# Side-chain changes in an antibody Fv designed against a bacterial HPr protein

The starting design was an antibody Fv modelled against a bacterial HPr family phosphocarrier protein. It sat over the target's N-terminus, the neighbouring strands and a loop leading into a helix.

Target: MIERKMTVKSLAGLHMRPAGELCKKAQKFESRIIFRFRDKEFNAKSLLSILSACVQQEDEIVLVCAGVDEQEAAEHIAAFIETAV

Starting design: VH: QVQLQQSGPRLVRPSQTLSLTCAISGDSISTSYAWWSWIRQSPSRGLEWLGRTLPQLPGANDYAVSVKSRITVNPDTSRNQFTLQLNSVTPEDTALYYCARSYSDKGKSSSGHFDYWGQGTLVTVSS VL: QSALTQPASVSGSPGQSITISCTGTSSDVGRLDRLNWYQQHPDKAPKVLLYEVSKRPSGVSSRFSGSKSGNTASLTISGLQAEDQADYHCSSLVRKEGIVFGGGTKLTVL

All structures and outcomes described here were computed, and none was measured. Numbering is sequential along each chain, and binder residues are labelled heavy or light.

The heavy chain made most of the interface. Heavy Y33, L54 and L57 surrounded target M1, whose backbone was hydrogen-bonded by heavy S104, G107 and K108 in CDR-H3. Heavy S109 and S110 bonded to target E70, CDR-H2 lay against target R32, and heavy D62 and light L93 met target V68.

## 1. Heavy Y33->L and S109->K

In our computational screen, these changes were predicted to leave binding about the same. Leucine at heavy 33 still covered target M1, while lysine at heavy 109 gave up the serine's contacts with target I2 and E70. The serine's hydrogen bond therefore appeared dispensable. The starting design remained the parent sequence.

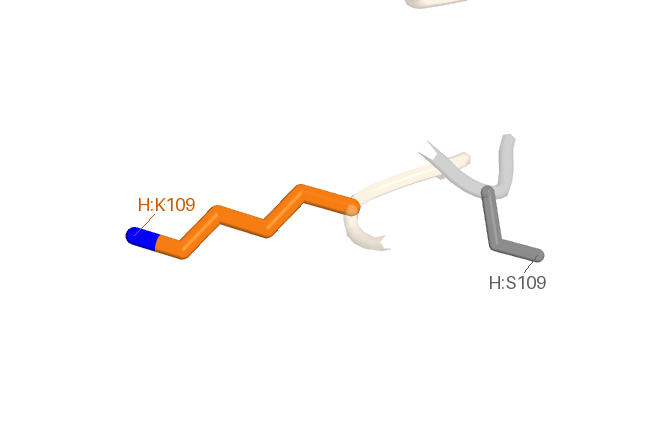
Heavy S109->K, with the old binder laid onto the new pose, has the old side chain in gray and the new in orange; target residues, blue in close-ups, are too distant to appear. Each close-up shows one of several predicted models, with close polar atoms joined by dashes; a bond that most other predictions lack is treated as absent in the text.

## 2. Heavy T31->S and L54->N, light G98->A and I99->L

The predicted effect of these changes was much weaker binding. The candidate could not be placed reliably and was dropped. Of the original residues, only heavy L54 had made a substantial contact, against target M1. A polar asparagine may have suited that methionine poorly, although it was not tested alone.

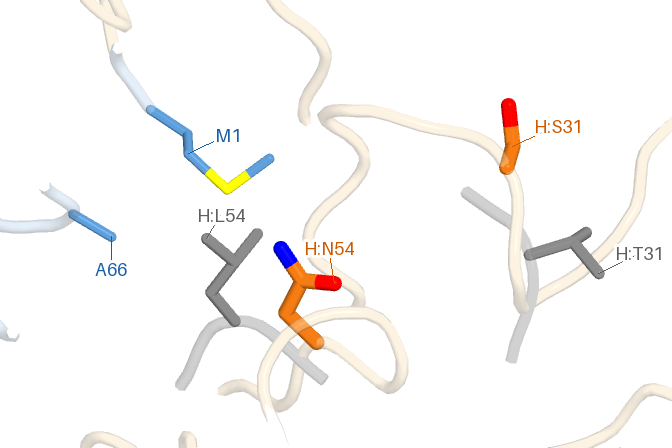
Heavy L54->N and T31->S are shown with target M1 and A66.

## 3. Heavy S110->M, light L93->V

Once these changes were introduced, the modelled interaction weakened, and the parent sequence was retained. Light V93 still rested on target V68, but heavy M110 lost the backbone hydrogen bond to target E70. Heavy S104 and K108 also lost their bonds to target M1, suggesting that the larger side chain may have displaced CDR-H3.

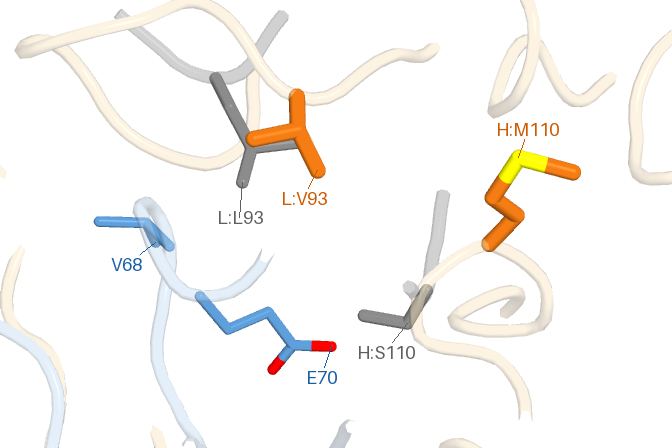
Heavy S110->M and light L93->V are shown with target V68 and E70.

## 4. Heavy S104->H and K106->N

If these changes were made, binding would be expected to be severely compromised. No dependable model of the complex emerged, and neither change was kept. Heavy S104 had bonded to the backbone of target M1, and heavy K106 had lain against target E3. A histidine ring may not have fitted where the small hydroxyl did.

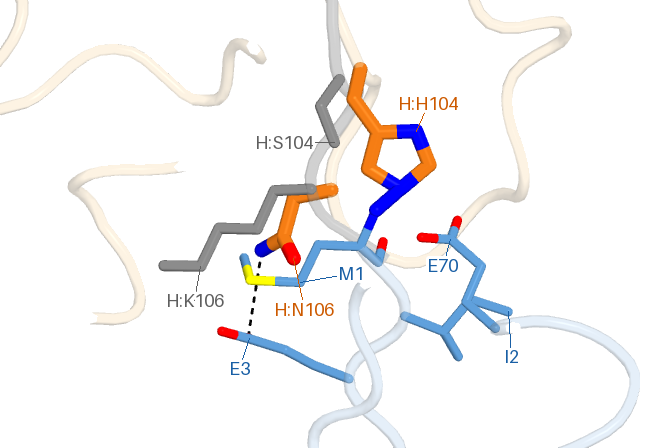
Heavy S104->H and K106->N are shown with target M1, I2, E3 and E70.

## 5. Heavy R52->W, L54->V and K106->D, light R95->E

The screen predicted weaker binding for this candidate, which was set aside. The Fv moved to another surface, with heavy W52 on target L48, heavy V54 on target L47 instead of M1, and light E95 salt-bridged to target K40. These chemically reasonable pairings apparently did not make up for leaving the original site.

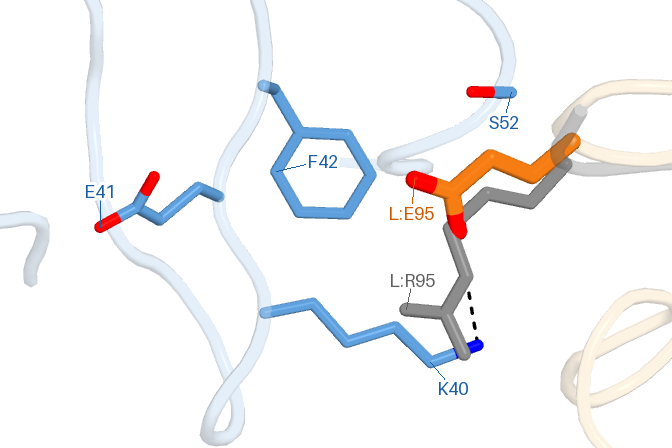
Light R95->E is shown with target K40, E41, F42 and S52, the old binder laid onto the new pose.

## 6. Heavy R52->F, S104->T and S109->K, light R95->N

The expected effect was weaker binding, so the parent sequence stood. The Fv again relocated: heavy F52 met target L48, heavy K109 bonded to target Q56, and light N95 bonded to target E41 and S49. Both relocated candidates had replaced heavy R52 and light R95, so these arginines may have favored the original orientation despite only grazing the target.

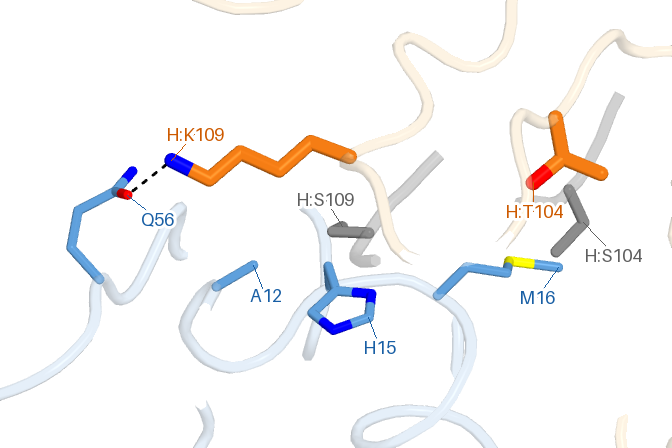
Heavy S109->K and S104->T are shown with target A12, H15, M16 and Q56, the old binder laid onto the new pose.

## 7. Light L32->F and I99->L

Once this pair was introduced, the predicted interaction strengthened, and both changes entered the parent sequence. Light L32 in CDR-L1 had made no lasting contact, whereas the phenylalanine lay across target Q71, E72 and E75 on the helix. Light R31 and R34 gained salt bridges to target E75 and E72, respectively.

The broad ring plausibly covered the aliphatic parts of these polar side chains and helped position the arginines. Light L99 only brushed target V68, but its contribution was not separated.

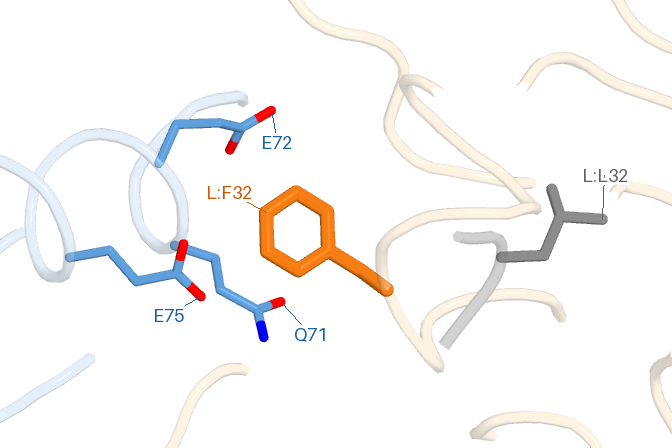
Light L32->F is shown with target Q71, E72 and E75, the old binder laid onto the new pose.

## 8. Heavy G59->K, light F32->D

With these changes, binding was expected to be compromised, and they were not retained. Heavy K59 gained contact with target R32, but light D32 lost the ring's packing on the helix. A short, negative side chain was presumably a poor partner for target E72 and E75.

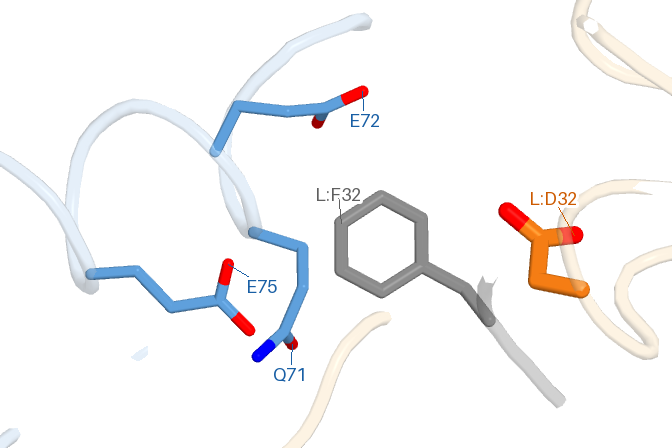
Light F32->D is shown with target Q71, E72 and E75.

## 9. Heavy A60->F, light L93->I

In the screen, this pair was predicted to weaken binding greatly. It gave no trustworthy pose and was discarded. Heavy A60 had sat at the edge of target R32 and A66, where a phenyl ring may have lacked room. The light-chain change, against target V68, was more conservative.

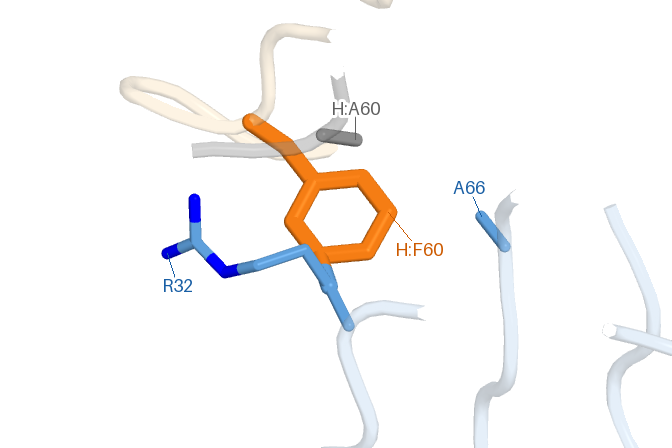
Heavy A60->F is shown with target R32 and A66.

## 10. Heavy Y33->W and K108->V, light R34->N and V94->W

The predicted result was far weaker binding, and the parent sequence was kept. Light R34 had formed a salt bridge with target E72 that asparagine could not supply, and the tryptophans added bulk near target M1 and V68. With the new pose uncertain, the cause remained unresolved.

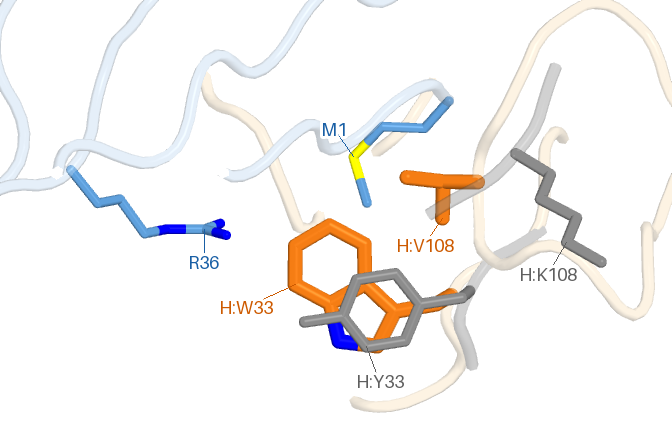
Heavy K108->V and Y33->W are shown with target M1 and R36, the candidate laid onto the earlier pose.

## 11. Heavy G59->S, K106->E and S109->G, light R31->E

Once these changes were introduced, the computed interaction persisted at about the same strength, and they were not adopted. Heavy E106 lost contact with target E3, and light E31 lost the salt bridge to target E75. New hydrogen bonds may have compensated, linking heavy G109 to target M1, heavy Y33 to target E3 and heavy Q56 to target R36. Heavy S59 also settled against target R32.

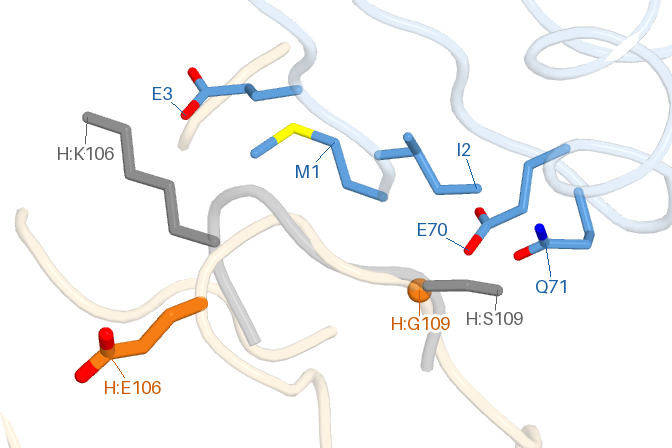
Heavy S109->G and K106->E are shown with target M1, I2, E3, E70 and Q71.

## 12. Light L93->I and V94->M

If this pair were introduced, binding would be expected to change little, so the parent sequence stayed. Isoleucine preserved the hydrophobic contact with target V68, while light M94 lost only a marginal one. Tolerance of light I93 here pointed to heavy A60->F as the likelier problem in candidate 9.

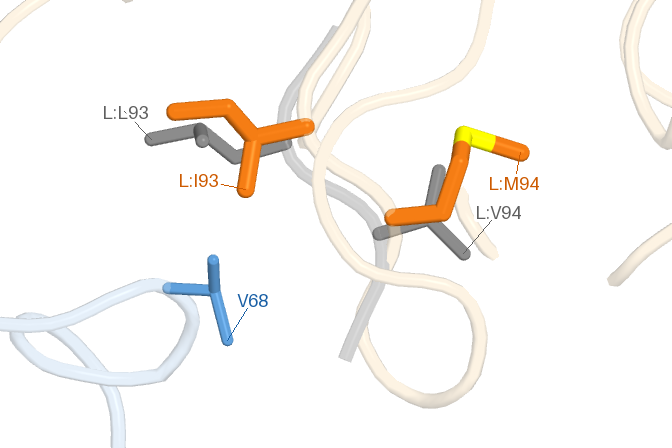
Light L93->I and V94->M are shown with target V68.

## 13. Heavy R52->Y, L57->G and A60->V, light G98->R

Our screen predicted much weaker binding, with no reliable placement, and the candidate was rejected. Glycine removed the heavy L57 side chain that had rested on target R32. The other changes put bulky or branched groups near target A66, G67 and V68. Lost packing or crowding could each have contributed.

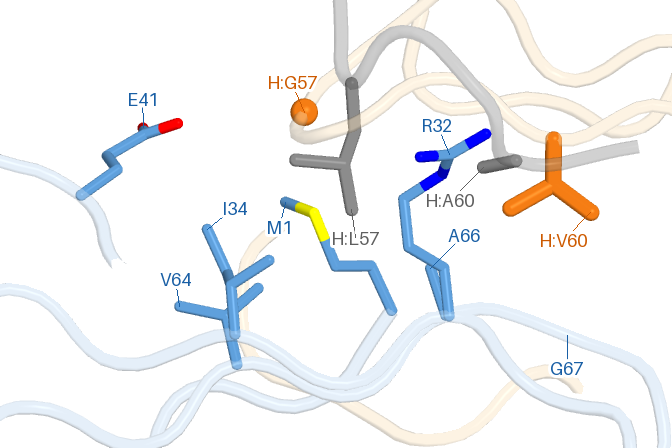
Heavy L57->G and A60->V are shown with target residues including M1, R32, I34, V64 and A66.

## 14. Heavy Y103->E, light K96->R

The predicted effect of these changes was stronger binding, and both were carried forward. Neither position, in CDR-H3 and CDR-L3 respectively, touched the target consistently before or after. The contacts did not explain the gain.

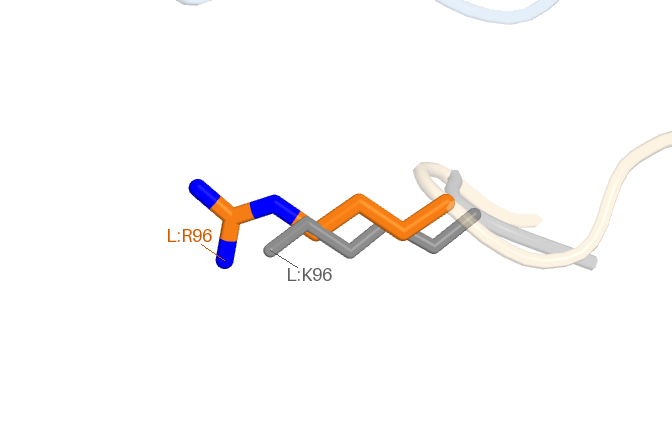
Light K96->R is shown with no target residue near enough to draw.

## 15. Heavy I29->V, A34->V, D105->N and G112->N

Once these changes were introduced, the modelled interaction strengthened, and the candidate became the parent sequence. Of the new residues, only heavy N112 reached the target, grazing its M1 and E70. Elsewhere, heavy Y33 gained packing and a hydrogen bond with target E3, and heavy Q56 replaced heavy L57 against target M1. Heavy W35 and A60 lost contact with target G67 and R32, respectively. The benefit may have come indirectly from loop adjustment, and no single change could be credited.

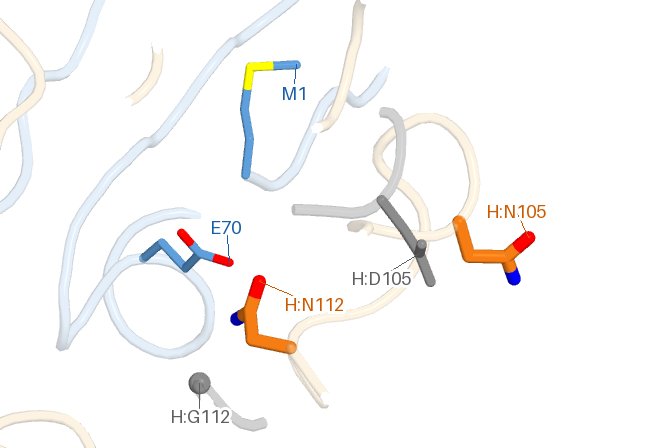
Heavy G112->N and D105->N are shown with target M1 and E70.

## 16. Heavy L54->T and G107->F

Were these changes made, binding would be expected to suffer greatly, so neither was kept. Heavy T54 lost contact with target M1, heavy F107 lost the glycine's backbone hydrogen bond to target E3, and heavy S110 came away from target E70 and Q71. Both reduced hydrophobic cover and a hindered backbone approach were plausible causes.

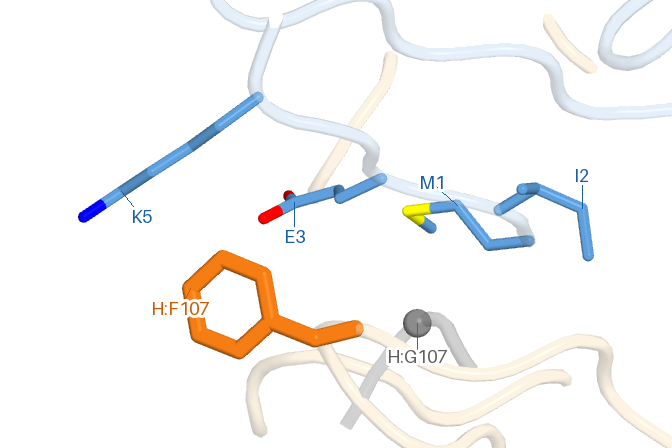
Heavy G107->F is shown with target M1, I2, E3 and K5.

## Final design and target preferences

Candidate 15 was the best design, predicted to bind far better than the start. It carried heavy I29->V, A34->V, Y103->E, D105->N and G112->N, with light L32->F, K96->R and I99->L.

Final design: VH: QVQLQQSGPRLVRPSQTLSLTCAISGDSVSTSYVWWSWIRQSPSRGLEWLGRTLPQLPGANDYAVSVKSRITVNPDTSRNQFTLQLNSVTPEDTALYYCARSESNKGKSSSNHFDYWGQGTLVTVSS VL: QSALTQPASVSGSPGQSITISCTGTSSDVGRFDRLNWYQQHPDKAPKVLLYEVSKRPSGVSSRFSGSKSGNTASLTISGLQAEDQADYHCSSLVRREGLVFGGGTKLTVL

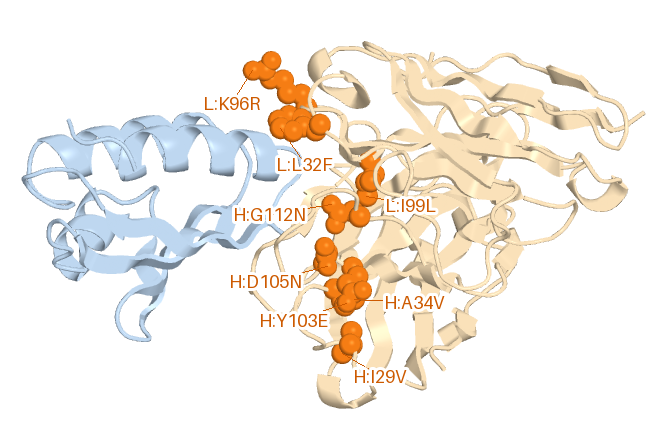
The final complex is shown with the target pale blue, the binder pale orange and side chains that differ from the start as orange spheres.

Because changes always came in groups, preferences at single positions remained inferences. At the target's N-terminus, the predictions favored hydrophobic cover of target M1 by heavy L54 and Y33, with leucine tolerated at the latter. They also favored small CDR-H3 residues able to hydrogen-bond at close range: heavy S104 to target M1, heavy G107 to target E3 and heavy S110 to target E70. Heavy 109 was more permissive.

On the acidic helix, they favored an aromatic residue at light 32 beside a positive light R34, while the light R31 salt bridge appeared replaceable. Target V68 accepted leucine or isoleucine at light 93, and target R32 was best served with heavy L57 and a small heavy A60 in place.

The predictions argued against added bulk at heavy 60, 104, 107 and 110, smaller or polar residues at heavy 54, aromatic replacements for heavy R52, and a negative charge at light 32.